# Shaping a nanobody against a glucose transporter's EIIA domain

The starting design is a 119-residue nanobody, and it has no reliably predicted way of sitting on its target. That target is the EIIA type-1 domain of the glucose-specific PTS EIIBCA component from Corynebacterium glutamicum.

Target sequence: DPIFAAGKLGPGIAIEPTGNTVVAPADATVILVQKSGHAVALRLESGVELLIHIGLDTVQLGGEGFKVHVERKQQVKAGDPLITFDPEFIRSKNLPLITPVVVSN

Starting design: EVQLVESGGGLVQPGRSLTLSCAASGFTVSRYVMGWYRQAPGKQRELVAAIIGGFTSYADSVKGRFTISRDNAKNSIYLQMNSLRPEDTALYYCARIDFTPGLRETTVWGQGTQVTVSS

Computed backbone of the complex, before any changes:
């Protein structure tokens, strides 16, 4: 299953990733992709805006360990890959992979 | 006003236990990513434990020894620290980790509570 399917949505919800790729949870438009590749924001067809932030403190990796598959304004369908990350690399830096999924509107 | 107030630090012998407490005001802890950080002299502040909804996460150096928990009725989080070692000596901070629309992680800190593990 995609990493998103292993988690639940709602205020303060987090996912513990079981794989290495964050996928779109539903059909959506990409609003923003962080330059360092560790976070992405989506607008779902319902109008809900989601912020998906891979791990904690992972901005400090400067993009190392992340591969971004999408860009701002791109339309995606449920299951489309958004960001692939290297779990072993991130853990080697003593950073957790627990992934907040926050409703931003 | 958002405030985080840590307590429970102290001087303990190796192998003993301490429980740190963090009382939050101005927001509801269950709605945020909450964590404990520590900073030893001459070192960078590091994340020790985090709690998000029903999930917890720990630094490798403390797994199996430390437990983060949340009491929603008291609007508080805790860090149970067992089997303490001298290398756990640090100033421990409660933190609320915010995520903004610009995808920037920001952190609200408490004042810290000192833990010293020494014979």
């Amino acid at each position: 299953d995609p990493i998103f399917a292993a988690g639940k949505l709602g205020p303060g919800i987090a996912i513990e990733p079981t794989g290495n790729t964050v996928v779109a949870p539903a059909d959506a438009t990409v609003i923003l992709v962080q330059k360092s590749g560790h976070a992405v924001a989506l607008r779902l067809e319902s109008g809900v805006e989601l912020l998906i932030h891979i791990g904690l403190d992972t901005v400090q990796l400067g993009g190392e360990g992340f591969k971004v598959h999408v860009e701002r304004k791109q339309q995606v369908k449920a299951g489309d890959p958004l960001i692939t990350f290297d779990p072993e690399f991130i853990r080697s830096k003593n950073l957790p992979l627990i992934t907040p999924v926050v409703v931003s509107n | 006003e958002v405030q985080l107030v840590e307590s429970g630090g102290g001087l303990v012998q190796p192998g003993r236990s301490l429980t740190l407490s963090c009382a939050a005001s101005g927001f509801t802890v269950s709605r945020y990513v909450m964590g404990w950080y520590r900073q030893a002299p001459g070192k960078q502040r590091e994340l020790v434990a985090a709690i998000i909804g029903g999930f917890t996460s720990y630094a490798d150096s403390v797994k199996g020894r430390f437990t983060i928990s949340r009491d929603n009725a008291k609007n508080s989080i805790y860090l149970q620290m067992n089997s303490l070692r001298p290398e756990d000596t640090a100033l421990y901070y409660c933190a609320r980790i915010d995520f903004t629309p610009g995808l920037r992680e920001t952190t609200v800190w408490g004042q810290g509570t000192q833990v010293t593990v020494s014979s």

Every structure and outcome here comes from computer prediction, with nothing measured at the bench. Each new design is compared with the working design, the best one so far. Numbering runs sequentially along each chain, without an antibody scheme, and residues belong to the binder unless marked as the target's.

## The CDR1 and CDR2 loops

What does V33I, a slightly larger branched side chain in CDR1, do?

Result: The design ranks just as poorly as the start. Neither version settles on the target, so there are no dependable contacts to compare, and the change is dropped.

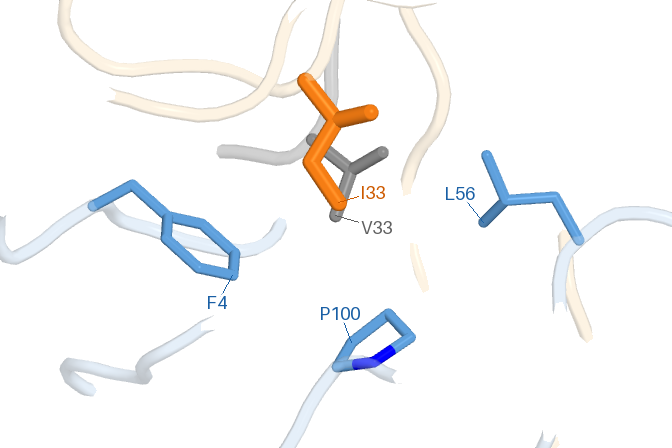
V33I near target F4, L56 and P100, with the old side chain in gray, the new one in orange and target residues in blue. These views use one predicted model apiece and draw its polar contacts as dashes; the text counts only contacts that most of the models share.

What about I52V, which trims a carbon from CDR2?

Result: The ranking stays equally low. The smaller side chain alone leaves the binder's placement uncertain, and the start remains the working design.

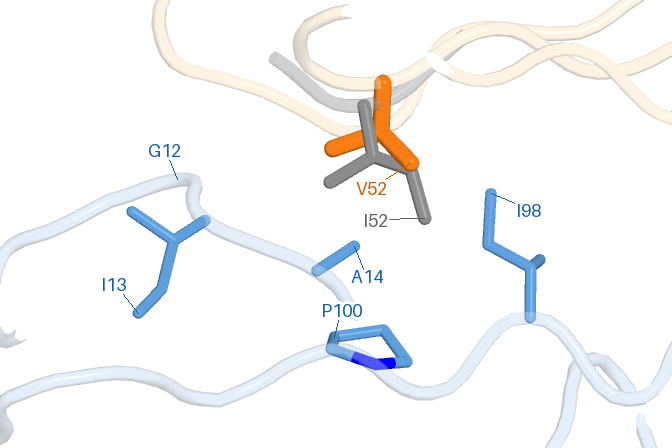
I52V with target G12, I13, A14, I98 and P100.

## CDR3 and its neighbouring loops

How do F55L and T56M in CDR2 fare alongside G102M and E105T in CDR3?

Result: The modelled interface is as poor as before. Removing a ring and a negative charge while adding flexible methionines yields no trustworthy pose, and none of the changes is kept.

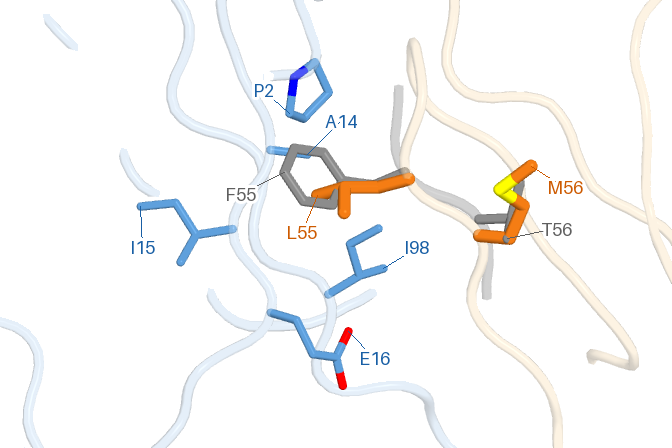
F55L and T56M with target P2, A14, I15, E16 and I98.

Does P101L in CDR3 make a difference?

Result: It leaves the poor ranking where it is. Replacing proline should give the backbone more freedom, but the binder still finds no clear resting place, so P101 stays.

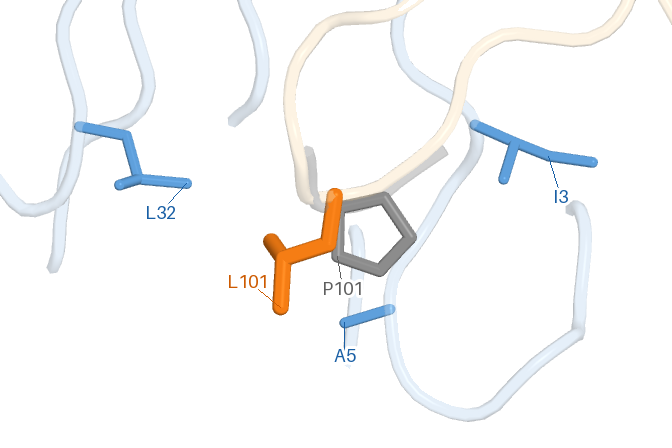
P101L with target I3, A5 and L32.

What happens when E105L swaps an acid for a hydrophobic side chain?

Result: This design ranks as low as the start and is set aside. Losing the charge at this CDR3 position is not enough to define a pose.

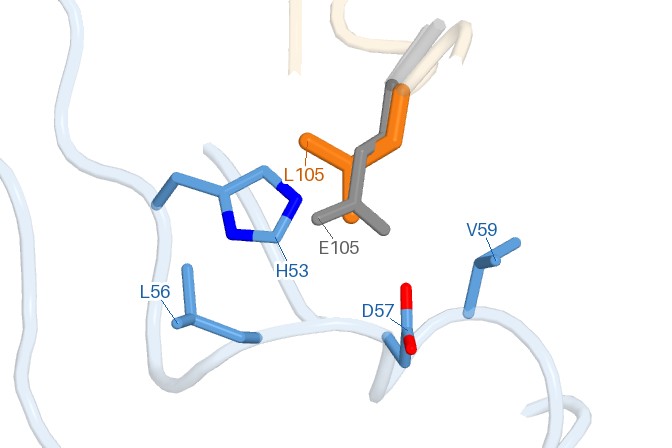
E105L with target H53, L56, D57 and V59.

What comes of R31S in CDR1 together with T100M, G102M and L103R in CDR3?

Result: The ranking is no better and no worse. With a positive charge moved into CDR3 and methionines added nearby, the placement remains unresolved. The start is still the working design.

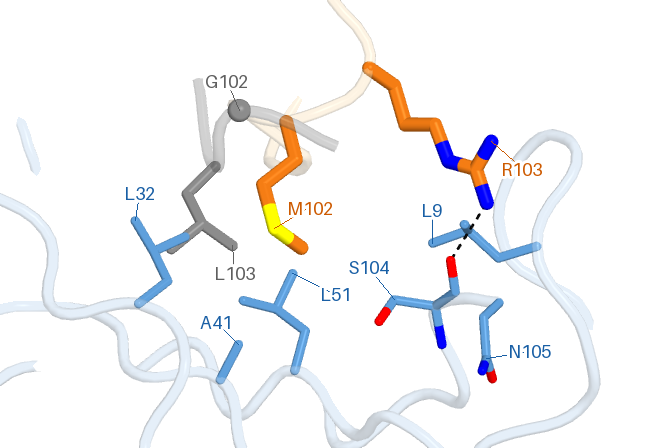
L103R and G102M with target L9, L32, A41 and L51, the old binder overlaid on the new pose.

How does the binder respond to I52V and G53V in CDR2 plus E105Q in CDR3?

Result: The modelled interface improves greatly, and this becomes the working design. The binder now has a defined pose, with V52 against target F4 and V53 against target P2 and F4. Q105 rests on target L56 and D57, hydrogen bonding to both the side chain and the backbone of that aspartate.

A plausible reading is that glutamate repels target D57, whereas glutamine's neutral amide can donate hydrogen bonds to it. Leucine has no such donor and threonine has less reach, which fits the earlier designs. Still, these changes arrive together, and we know only that I52V is insufficient alone.

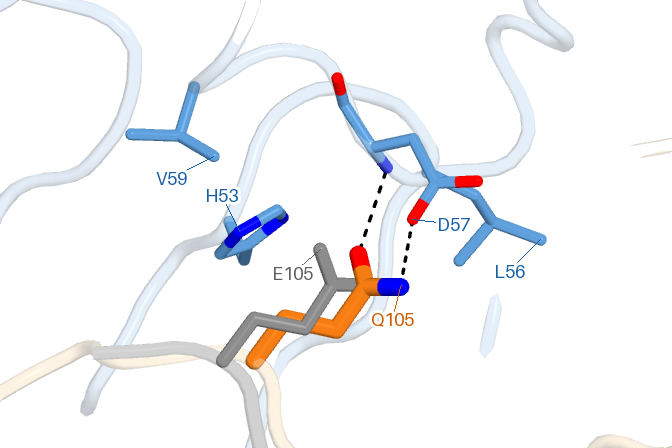
E105Q with target H53, L56, D57 and V59.

What follows from rewriting CDR3 with R96T, D98M, T100I and P101Y?

Result: The design ranks far worse and is discarded. In the working design, D98 lies against target G7, which R96 grazes, while P101 sits on target L9 and T100 brushes target L9 and L51. After the changes, no dependable pose remains. Losing the charged residues and a rigid proline may disturb the loop's shape, though no single change can be blamed.

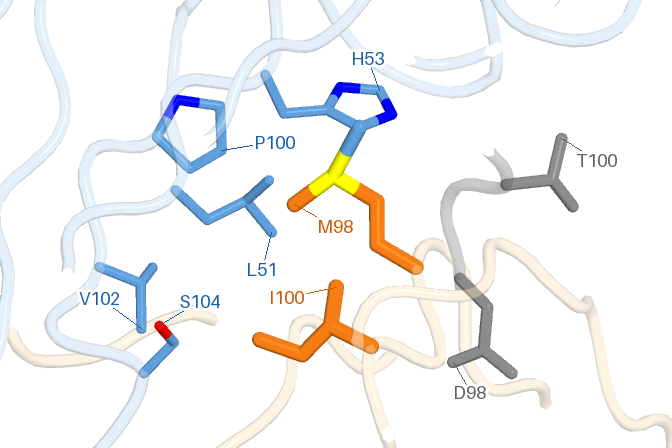
D98M and T100I with target L51, H53, P100 and V102, the old binder overlaid on the new pose.

Does R104K, one positive CDR3 side chain for another, matter?

Result: It ranks slightly better, so K104 is carried forward. Arginine and lysine both just graze target Q34, and the contacts do not explain the small gain.

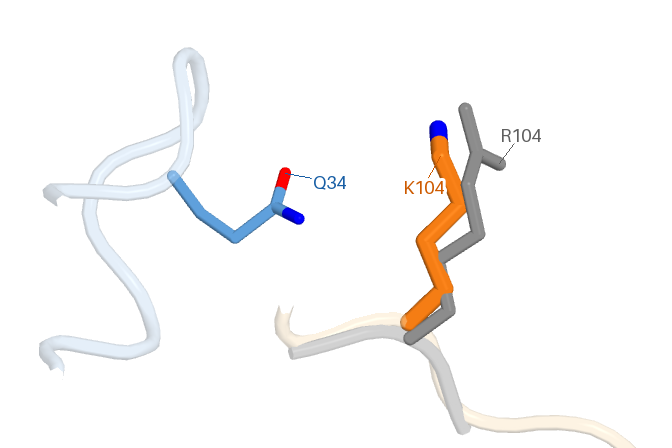
R104K beside target Q34.

## CDR1 and the patch around target F4 and A5

What is the effect of R31K and V33I in CDR1, combined with G102L in CDR3?

Result: The ranking is about the same, and the working design stands. The backbone hydrogen bond between R31 and target A5 gives way to a light touch from K31. Position 33 trades target F4 for target P100. L102 keeps glycine's backbone hydrogen bond to target Q34 and adds packing against target L32.

Elsewhere, F55 gains contact with target I15, but V52 loses target I98 and V53 loses target F4. These gains and losses may simply cancel.

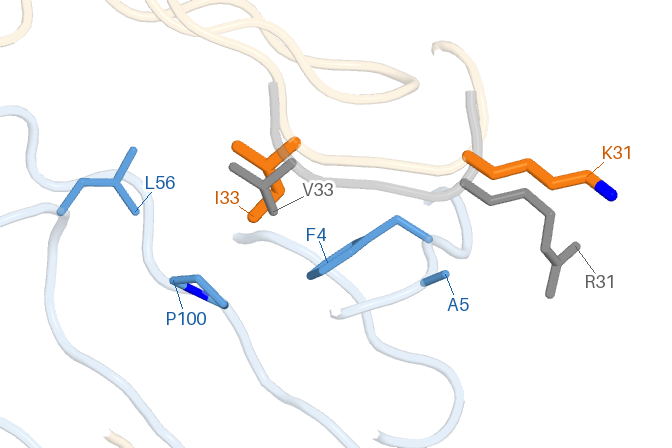
V33I and R31K with target F4, A5, L56 and P100.

And if R31K and V33I come instead with Y32N in CDR1 and V53G in CDR2?

Result: The modelled interface improves, and all four changes enter the working design. Again K31 only brushes target A5, and I33 reaches target P100 in place of target F4. N32 gives up tyrosine's packing on target A5, and G53 gives up valine's on target P2 and F4, leaving neither with a steady contact. Meanwhile, F99 gains packing against target L56.

Smaller side chains at 32 and 53 may let the loops settle differently, but their effects cannot be separated from each other or from the accompanying changes. The return to glycine does show that the pose can hold without V53.

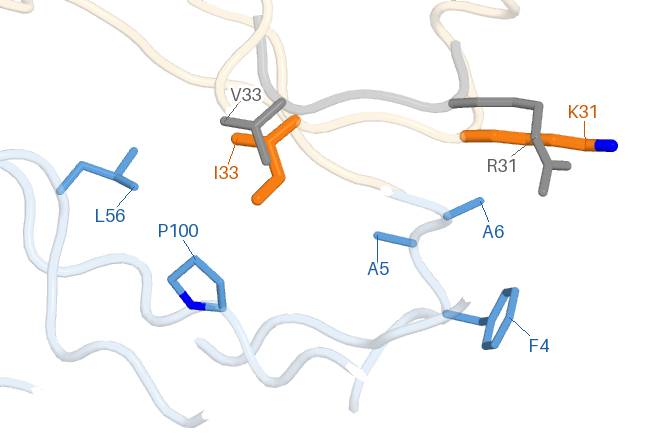
V33I and R31K with target F4, A5, A6, L56 and P100.

## Around target D57 and the CDR1 edge

What does T107Y do at the end of CDR3?

Result: The design ranks better, and Y107 is kept. Threonine makes no steady contact with the target, whereas tyrosine hydrogen bonds to target D57. Both carry a hydroxyl, so the likely advantage is reach: the ring holds that donor far enough out to meet the aspartate.

Packing is lost between A59 and target N94, and between F99 and target L56. K63 also no longer sits close to target R91, which may ease repulsion between like charges.

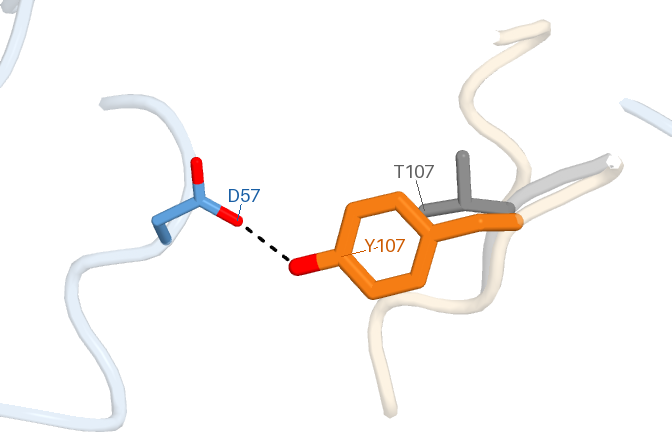
T107Y beside target D57.

How does K31M, which removes a positive charge from CDR1, fare?

Result: The modelled interface deteriorates, so K31 stays. Lysine only skims target F4 and A5, while M31 forms a backbone-to-backbone hydrogen bond with target A5. D98, F99 and L103 also gain packing on target A6, L51 and V33 respectively, and F55 loses target I98.

That loss might matter, or lysine might better suit a position at the rim. The contacts give no clear explanation, and adding more of them evidently does not guarantee a better rank.

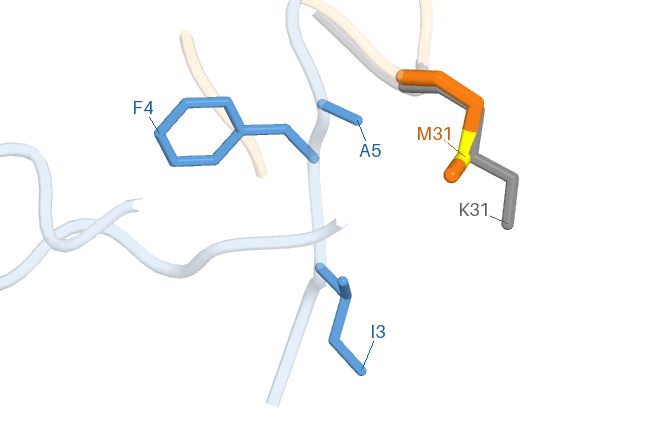
K31M with target I3, F4 and A5.

What happens with Q105R, which puts a positive charge at the position facing target D57?

Result: This design ranks far worse, and Q105 is retained. Glutamine's packing on target L56 and D57 disappears, along with its hydrogen bonds. The binder adopts a different pose, in which R105 forms a salt bridge with target D1, lies against target I3 and hydrogen bonds to that residue's backbone.

Opposite charges look like a natural match, but arginine may be too long to fit where glutamine does. Across the variants at 105, size and hydrogen bond geometry seem to matter more than charge alone.

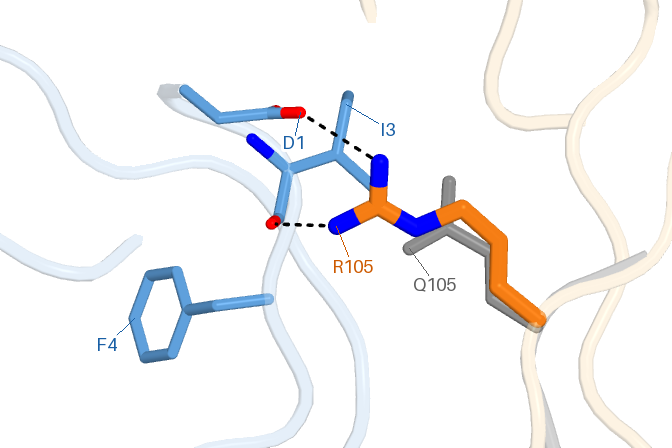
Q105R with target D1, I3 and F4, the old binder overlaid on the new pose.

## The whole interface

The best design overall is the one that introduces T107Y. It carries R31K, Y32N, V33I, I52V, R104K, E105Q and T107Y, with position 53 back to its original glycine. It ranks far better than the start, although its interface is predicted with only moderate confidence.

Final design: EVQLVESGGGLVQPGRSLTLSCAASGFTVSKNIMGWYRQAPGKQRELVAAIVGGFTSYADSVKGRFTISRDNAKNSIYLQMNSLRPEDTALYYCARIDFTPGLKQTYVWGQGTQVTVSS

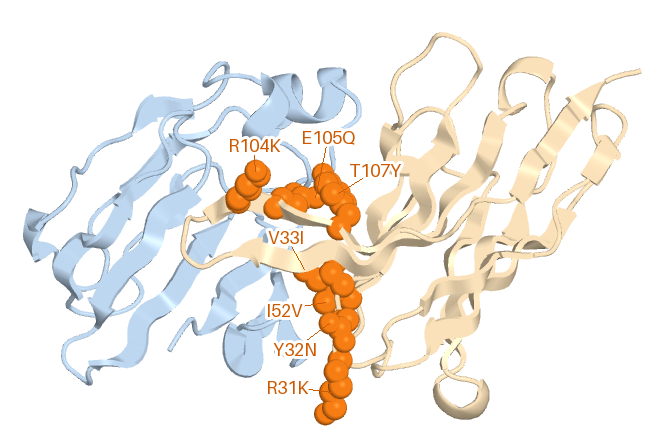
The final complex, with the target in pale blue, the binder in pale orange and side chains that differ from the start as orange spheres.

The predictions favor neutral hydrogen bond donors around target D57. Q105 engages its side chain and backbone, while Y107 and framework Y37 also hydrogen bond to it. Other polar links come from the binder's backbone, at L103 to target Q34 and at D60 to target N94.

Around these, the favored design lays hydrophobic side chains on a largely nonpolar surface. L47 and I97 cover target L56, I33 and F99 meet target P100, and V52 and F55 rest on target A14 and I98. P101 sits on target L9, and L103 nestles among target L32, A39, V40 and L51. Support for most of these comes from the modelled structure, without a single change isolating their value.

The predictions argue against arginine at 105, methionine at 31 and a wholesale rewrite of positions 96 to 101, and no design with glutamate, leucine or threonine at 105 finds a clear pose. They favor keeping the hydrophobic contacts, with glutamine at 105 and tyrosine at 107 reaching target D57.